Interviewer: The target is a lipid/polyisoprenoid-binding YceI-like domain-containing protein from Halomonadaceae.

Target sequence: MYEMKRMGRRAAGVVALGLAALPWAAQADWQLDPARSHVEATITEITSSGESVAHRHALKRMDGHIAEDGTLRLPVRLNQTDVLEQLGDLPPWMESLSDTELTTVVTQLDPSVLENLPVGESRTETLMLSVKDGDASQQEPLKVRFTRESEGEIRVRNAEAVALDGQVIMQNQTARTVLGLLGYQQIDDEVPVELDAVLVDR

Starting nanobody, numbered sequentially along the chain: QVQLVESGGGLVQAGGSLRLSCAASGIIVILGLMAWYRQDPGKQRALVARITLDGKLDYDDSVKGRFTISRDNAKNTVHLQMNSLKPEDTAVYYCNAGDVLRMEEYWGQGTQVTVSS

Structure prediction before any mutation:
Amino acid sequence: MYEMKRMGRRAAGVVALGLAALPWAAQADWQLDPARSHVEATITEITSSGESVAHRHALKRMDGHIAEDGTLRLPVRLNQTDVLEQLGDLPPWMESLSDTELTTVVTQLDPSVLENLPVGESRTETLMLSVKDGDASQQEPLKVRFTRESEGEIRVRNAEAVALDGQVIMQNQTARTVLGLLGYQQIDDEVPVELDAVLVDR
Amino acid sequence: QVQLVESGGGLVQAGGSLRLSCAASGIIVILGLMAWYRQDPGKQRALVARITLDGKLDYDDSVKGRFTISRDNAKNTVHLQMNSLKPEDTAVYYCNAGDVLRMEEYWGQGTQVTVSS
């Protein structure tokens, strides 16, 4: 009746160990597509004569992946902006300027939000952005709309009009130096932004 | 005019330490681009360490872990702490600073560092 050959059954444990050694080949790895991920900002310069002049600036090639715990880390560097194009050729001693980190944005997104979004559907989420300002960080809410365009592609756009505070920008020494290189001594309080990014499953 | 004055060079035995200082005078821009270079006889100046605009520290591979660049913005000075010195570290060391907004670069006169066996 009872036919438990425990030593023979321990050979099945060898099979289980082999299965436990198999890699997880099908895990989703959502990441930004740098070729299709950008932010556009409109910075209004206040000239020395008091005139307002709007300038469009782009942050392109946003790159980052969503970790298994939902963390997304987005370093923002000067070479991702159009600022260097407007400055022209830089002397050799300024070549490190291109790698200048303007800020790092950290946010959290539950990966199941992306996995559970059916193709052709959209979902609005509020992301809490941790934005580095010198040695400190500030939390900013951003309402975004995710649209699943295909099984492996999700478009991300701001869900409502959003603007940055130009006075807060000018309090950051690195940002003030970069804007000063463009000749902007004062900027308007309102800096409208448009987010348009694509997440891809790798 | 902006002047950079190095000090702290000299003769030291291998394994020893030196601290180079660079005092800036005149009109000074944001001290985001400060560097130390070295020059070997018959060669071009080579980067040793720099502070980038966003405050990151960048070192030549040969000095990582041994040298530390730092600055004191209140005194308009930059320092190079040189530990575990080797005979190969013997060179003239130059302070370099950049005024990013005016796109102007400045050099000190150099200070000799000699590391004996």
């Amino acid at each position: 009746m009872y036919e438990m050959k425990r030593m023979g059954r321990r050979a099945a444990g060898v099979v289980a160990l082999g299965l436990a050694a198999l890699p997880w080949a099908a895990q989703a790895d959502w990441q930004l597509d740098p070729a299709r991920s950008h932010v556009e900002a409109t910075i209004t310069e206040i000239t020395s004569s008091g005139e307002s002049v709007a300038h469009r600036h782009a942050l392109k090639r946003m790159d980052g992946h969503i970790a298994e715990d939902g963390t997304l880390r987005l370093p923002v560097r000067l070479n991702q902006t159009d600022v260097l194009e407007q400055l022209g050729d830089l002397p050799p001693w300024m070549e490190s300027l291109s790698d200048t980190e303007l800020t790092t944005v950290v946010t959290q997104l539950d990966p199941s939000v992306l996995e559970n979004l059916p193709v052709g559907e959209s979902r609005t989420e509020t992301l809490m952005l941790s934005v580095k300002d010198g040695d400190a960080s500030q939390q900013e809410p951003l309402k975004v709309r995710f649209t699943r365009e295909s099984e492996g592609e999700i478009r991300v756009r701001n869900a409502e009009a959003v603007a940055l505070d130009g006075q807060v920008i000018m309090q950051n020494q690195t940002a003030r130096t970069v804007l000063g290189l463009l000749g902007y001594q004062q900027i308007d309080d309102e800096v409208p932004v448009e987010l348009d990014a694509v997440l891809v499953d790798r | 005019q902006v002047q950079l004055v190095e000090s702290g060079g000299g003769l030291v035995q291998a394994g020893g330490s030196l601290r180079l200082s660079c005092a800036a005078s005149g009109i000074i821009v944001i001290l985001g681009l400060m560097a130390w270079y070295r020059q070997d006889p018959g060669k071009q100046r080579a980067l040793v360490a720099r502070i980038t605009l966003d405050g990151k520290l960048d070192y030549d591979d040969s000095v990582k872990g041994r040298f530390t660049i730092s600055r004191d913005n209140a005194k308009n000075t930059v320092h190079l702490q040189m530990n575990s010195l080797k005979p190969e570290d013997t060179a003239v060391y130059y302070c370099n600073a950049g005024d990013v907004l005016r796109m102007e670069e400045y050099w000190g006169q150099g200070t000799q560092v000699t590391v004996s066996s």

Designer: Every structure and binding outcome here is a computed prediction, with no measurement behind it.

Interviewer: The first step is Asp54Val in the binder's CDR2. Asp54 rests against target Thr100 and Glu101 and hydrogen-bonds to the Glu101 backbone. Which way does predicted affinity shift?

Designer: Sharply downward, and the complex can no longer be modelled reliably. Valine has no side-chain hydrogen-bond acceptor, which this target loop probably needs.

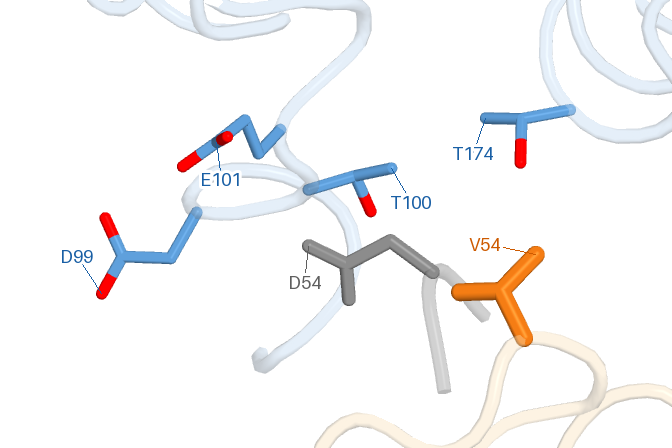
Asp54Val laid onto the earlier pose near target Thr100 and Glu101, with the old side chain gray, the new one orange and target residues blue. The close-ups each come from a single predicted structure, whose polar contacts are dashed; the discussion ignores those that don't recur across predictions.

Interviewer: Leu33Ile changes a CDR1 residue that lies against target Trp93. Quick question: is predicted binding better?

Designer: Yes, it goes up, making this the running best. Ile33 still meets Trp93, and its branching may suit the ring better. The contacts don't explain the gain, though: binder Leu53 loses target Thr100, and binder Asp54 and Lys56 lose their respective packing and salt bridge with target Glu101.

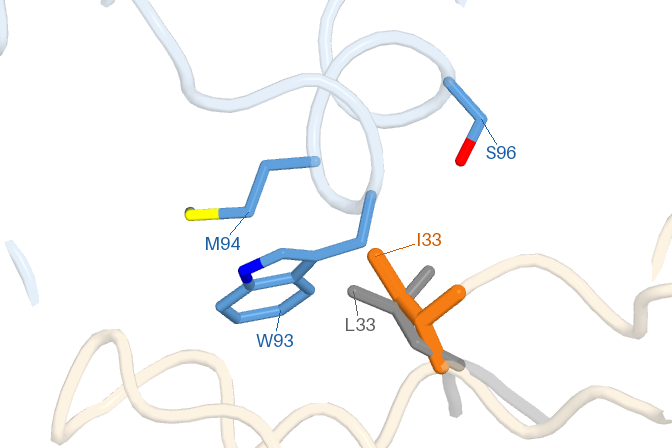
Leu33Ile beside target Trp93, Met94 and Ser96.

Interviewer: In CDR3, Val100 nestles against the target's helical Thr177 and Leu181. Would Val100Tyr count as affinity-maturing in the model?

Designer: No, it badly erodes predicted affinity and leaves the binder's placement uncertain. A phenol ring is probably too bulky for this spot.

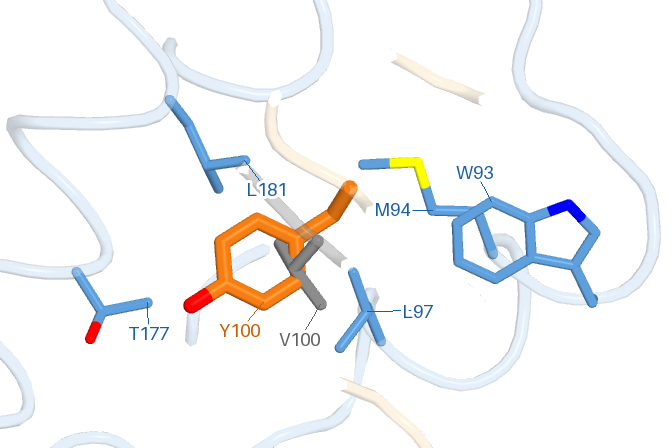
Val100Tyr among target Trp93, Met94, Leu97, Thr177 and Leu181.

Interviewer: Next come Leu53Ile and Val100Leu together. Leu53 in CDR2 contacts target Leu97, Thr174 and Thr177, and Val100 contacts Thr177 and Leu181. For deciding what to keep, should this variant bind worse than the running best?

Designer: Yes, it is predicted to be far worse, with no dependable docking. Both residues stay hydrophobic, so shape seems to matter, but either edit could be responsible.

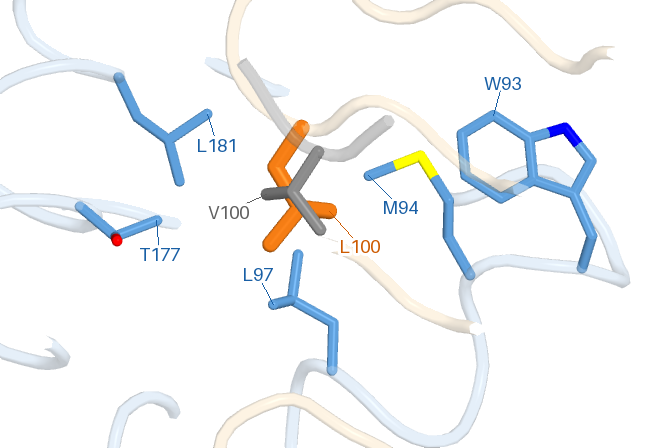
Val100Leu near target Leu97, Thr177 and Leu181.

Interviewer: Leu53Met alters that same CDR2 contact, while Leu101Phe replaces a CDR3 residue touching target Thr177 and Gly180. True or false: the pair strengthens predicted binding.

Designer: False; modelled binding gets much weaker, and no trustworthy arrangement emerges. Flexible methionine may fit less snugly, or phenylalanine may crowd the helix.

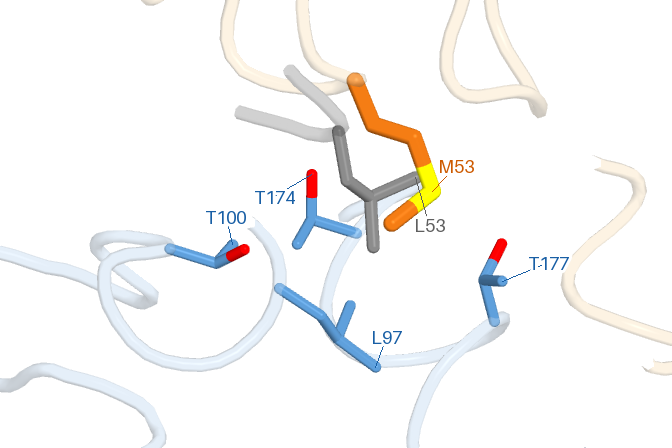
Leu53Met near target Leu97, Thr100, Thr174 and Thr177.

Interviewer: Ile30 in CDR1 leans on target Gln173. I'm curious whether Ile30Lys leaves the target more firmly bound in the prediction.

Designer: No, it is expected to be held far less firmly. Lys30 still touches Gln173, so the contacts don't account for the drop. A long, charged chain may be costly beside this neutral residue.

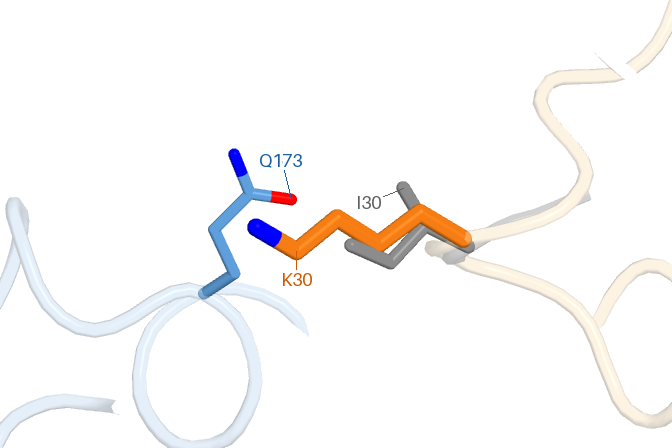
Ile30Lys beside target Gln173.

Interviewer: This step combines Thr52Glu in CDR2 with Asp99Tyr in CDR3. The binder's Thr52 just grazes target Ser96, and its Asp99 grazes Trp93. Which direction does predicted affinity take?

Designer: Downward; affinity likely drops. Glu52 gains a hydrogen bond to Ser96, while Tyr99 remains marginal to Trp93. That bond may not repay the cost of desolvating a carboxylate, or losing Asp99 may hurt.

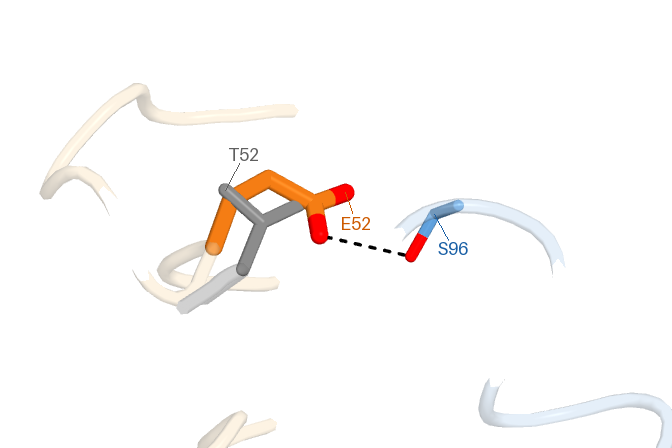
Thr52Glu beside target Ser96.

Interviewer: Now take Leu53Arg with Glu105Ser. Leu53 sits against target Leu97, Thr174 and Thr177, and Glu105 in CDR3 against Trp93. Does the modelled binder bind better?

Designer: No, predicted binding is much worse, and the binder finds no convincing position. Arginine brings charge to an uncharged patch and serine offers Trp93 less surface, so either might be the cause.

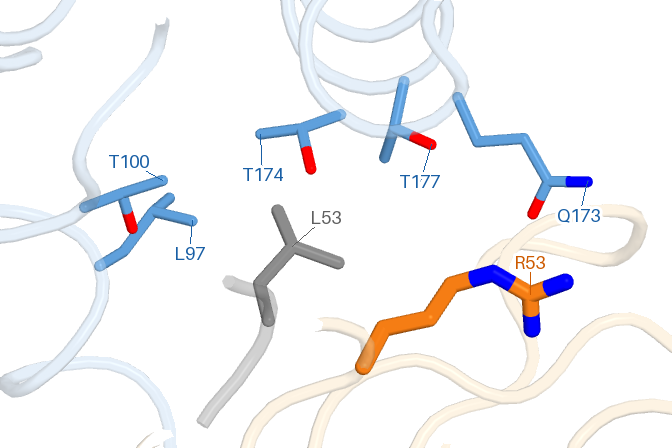
Leu53Arg laid onto the earlier pose near target Leu97, Thr174 and Thr177.

Interviewer: Ile30Thr returns to the isoleucine lying against target Gln173. Would the model consider it an affinity-maturing edit?

Designer: Yes, it matures predicted affinity and joins Leu33Ile in the running best. Thr30 hydrogen-bonds to Gln173, apparently through its own backbone. A small polar side chain may let the loop settle closer than isoleucine or lysine allows.

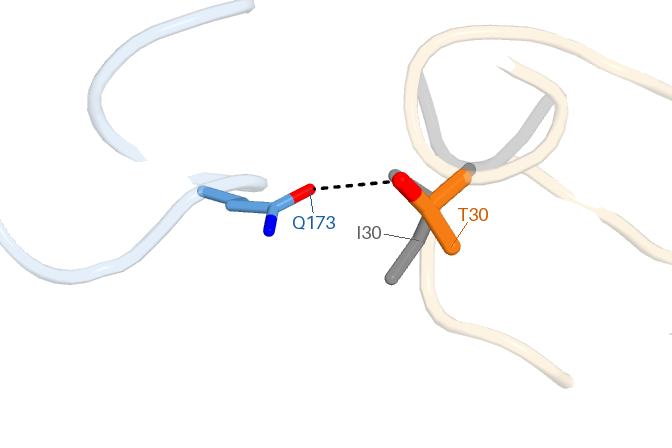
Ile30Thr beside target Gln173.

Interviewer: Leu101Ile and Glu105Asp come together in CDR3. Leu101 touches target Thr177 and Gly180, and Glu105 touches Trp93. In choosing designs, should we expect worse binding than the running best?

Designer: No, it is predicted to be about the same, so neither edit is kept. Ile101 retains Gly180 but loses Thr177, Asp105 adds a hydrogen bond while staying against Trp93, and binder Val100 reaches target Leu97. The gains and the loss may cancel.

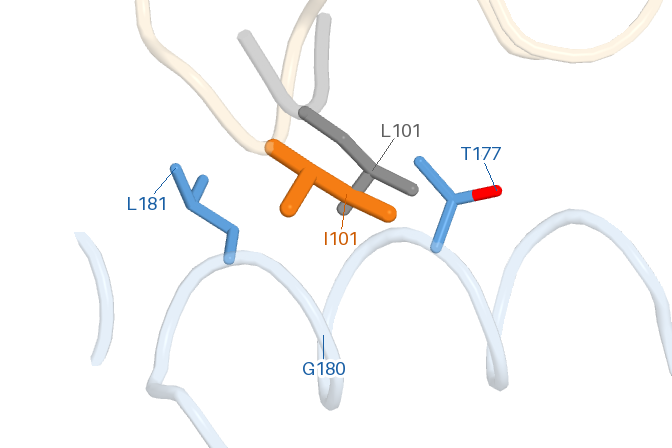
Leu101Ile near target Thr177, Gly180 and Leu181.

Interviewer: Glu105Val changes the glutamate alongside target Trp93. True or false: it strengthens modelled binding.

Designer: False; predicted binding gets far weaker, and the complex becomes too uncertain to read. Since aspartate is tolerated in the previous pair, the acidic group may matter more than a greasy surface.

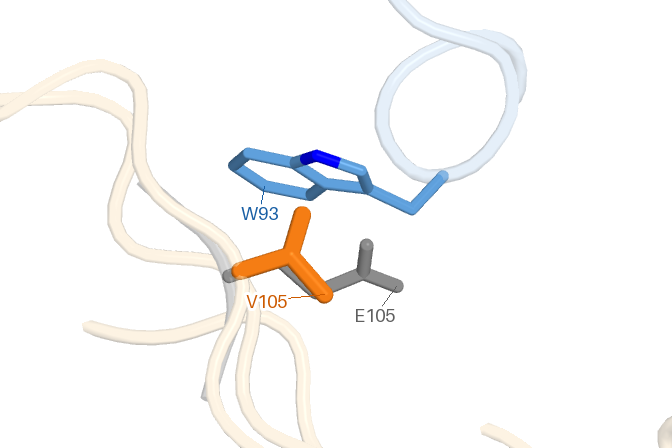
Glu105Val laid onto the earlier pose beside target Trp93.

Interviewer: Consider Leu101Pro with Met103Arg, both in CDR3. Leu101 meets target Thr177 and Gly180, and Met103 meets Met94. Is the target predicted to be held more firmly than by the running best?

Designer: Yes, more firmly in the model, and both edits carry forward. Pro101 keeps Thr177 but gives up Gly180, while Arg103 trades Met94 for a hydrogen bond to the backbone of target Leu87. Proline may stiffen the loop and arginine may anchor it, but their contributions can't be separated.

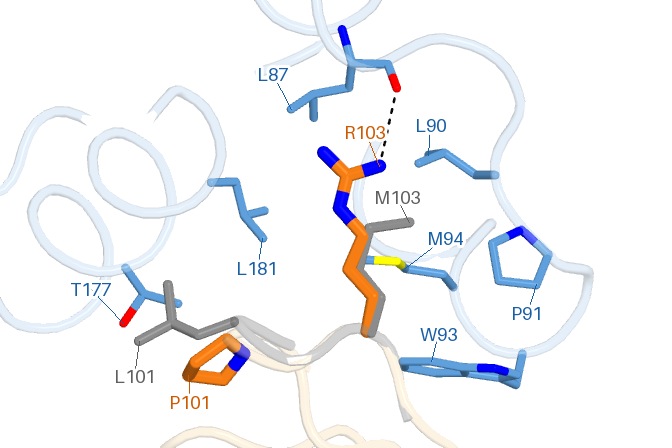
Met103Arg and Leu101Pro near target Leu87, Trp93, Met94 and Thr177.

Interviewer: Binder Asp54 now touches target Thr100 and hydrogen-bonds to the Glu101 backbone. Predict the direction in which Asp54Thr shifts affinity.

Designer: Downward; affinity likely drops a long way. Thr54 touches target Thr174 instead, and the Glu101 bond disappears. Binder Lys56 moves away from target Arg77 and swaps a bond to the backbone of target Asp99 for a salt bridge with that residue. Binder Arg103 exchanges Leu87 for Leu181. Taken with valine's result, this suggests the loop wants aspartate's carboxylate and shape.

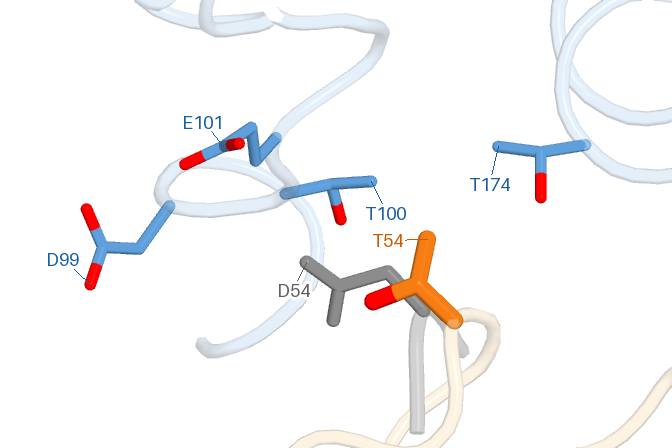
Asp54Thr near target Asp99, Thr100, Glu101 and Thr174.

Interviewer: Gly98Leu and Val100Leu are paired in CDR3. Gly98 only brushes target Trp93, and Val100 fits against Thr177 and Leu181. Does predicted binding improve?

Designer: No, it is expected to be far worse, and the model can't place the binder with assurance. Both edits add bulk, and losing glycine may also strain the loop. Val100Leu appears in another poor pair, but is never isolated.

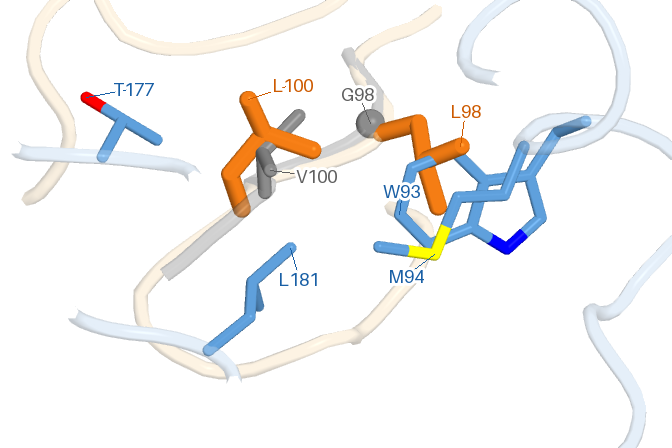
Val100Leu and Gly98Leu laid onto the earlier pose near target Trp93, Thr177 and Leu181.

Interviewer: The binder's Asp99 makes only glancing contact with target Trp93. Would Asp99Val mature affinity in the prediction?

Designer: No, it erodes predicted affinity. Val99 stays peripheral, although binder Ile33 and Val100 gain target Leu97 and binder Pro101 gains Gly180. These contacts don't explain the loss. Aspartate may support the CDR3 conformation, which would also fit the pair containing Asp99Tyr.

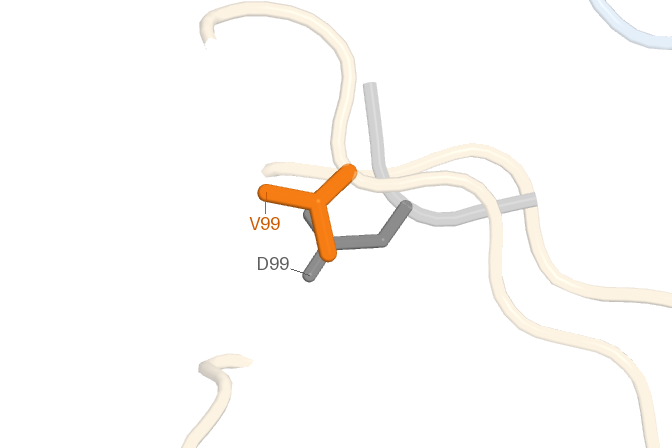
Asp99Val, with no target residue close enough to be drawn.

Interviewer: Glu105Phe puts a ring where glutamate lies against target Trp93. When picking what to keep, should we expect it to bind worse than the running best?

Designer: Yes, the prediction is far worse. Phe105 still contacts Trp93, but binder Leu31 shifts from target Gln173 to Thr177, Gly180 and Leu181. Binder Thr30 loses its bond to Gln173, and Leu53 loses Thr177. As with valine, removing the acid seems to unsettle the interface.

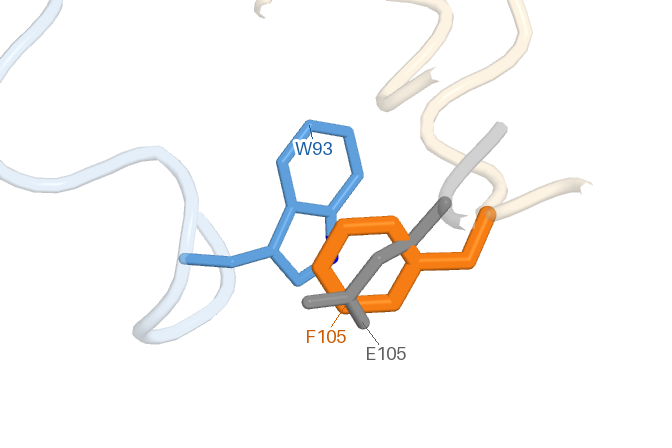
Glu105Phe beside target Trp93.

Interviewer: Val100 still rests on target Thr177 and Leu181, now with Pro101 and Arg103 nearby in the binder. True or false: Val100Tyr strengthens predicted binding in this setting.

Designer: False; modelled binding again gets much weaker. Tyr100 keeps those partners and adds target Trp93, Met94 and Leu97, but binder Leu53 loses Leu97 and Arg103 loses its bond to Leu87. The ring seems to win contacts by displacing its neighbours.

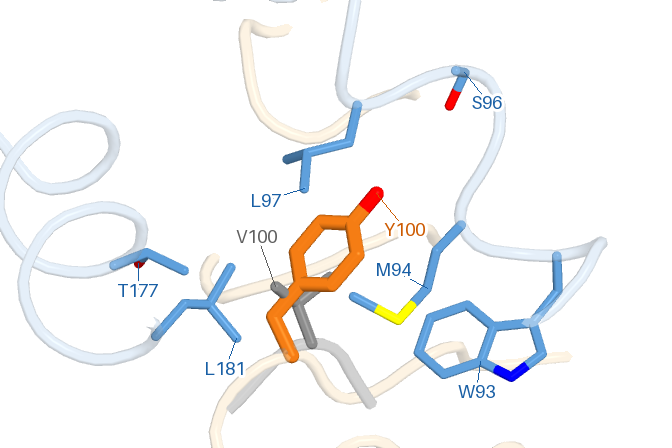
Val100Tyr among target Trp93, Met94, Leu97, Thr177 and Leu181.

Interviewer: Which design is best overall?

Designer: The one carrying Ile30Thr, Leu33Ile, Leu101Pro and Met103Arg. It is predicted to bind far better than the start, with a confidently modelled interface.

Final sequence: QVQLVESGGGLVQAGGSLRLSCAASGIIVTLGIMAWYRQDPGKQRALVARITLDGKLDYDDSVKGRFTISRDNAKNTVHLQMNSLKPEDTAVYYCNAGDVPRREEYWGQGTQVTVSS

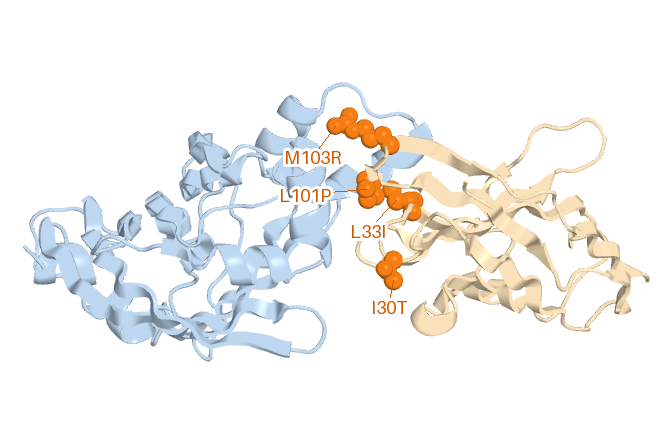
The whole final complex, with the target pale blue, the binder pale orange and side chains that differ from the start as orange spheres.

Interviewer: What does this target want from a binder?

Designer: The predictions favor modest aliphatic side chains against its helices: binder Ile33 on target Trp93, Leu53 on Leu97, Thr174 and Thr177, and Val100 on Thr177 and Leu181. The case for leucine at 53 rests only on paired edits.

Around that core, they favor well-placed polar groups. Binder Asp54 bonds to the target's Glu101 backbone, and a small polar Thr30 joins Leu31 at target Gln173. Binder position 105 appears to need an acid beside Trp93. Binder Pro101 and Arg103 are favored as a pair, meeting target Thr177 and the Leu87 backbone respectively.

On the binder, the predictions argue against lysine at 30, valine or threonine at 54, valine at 99, tyrosine at 100 and hydrophobic replacements at 105. Extra contacts alone are a poor guide to predicted affinity, especially when they displace existing ones.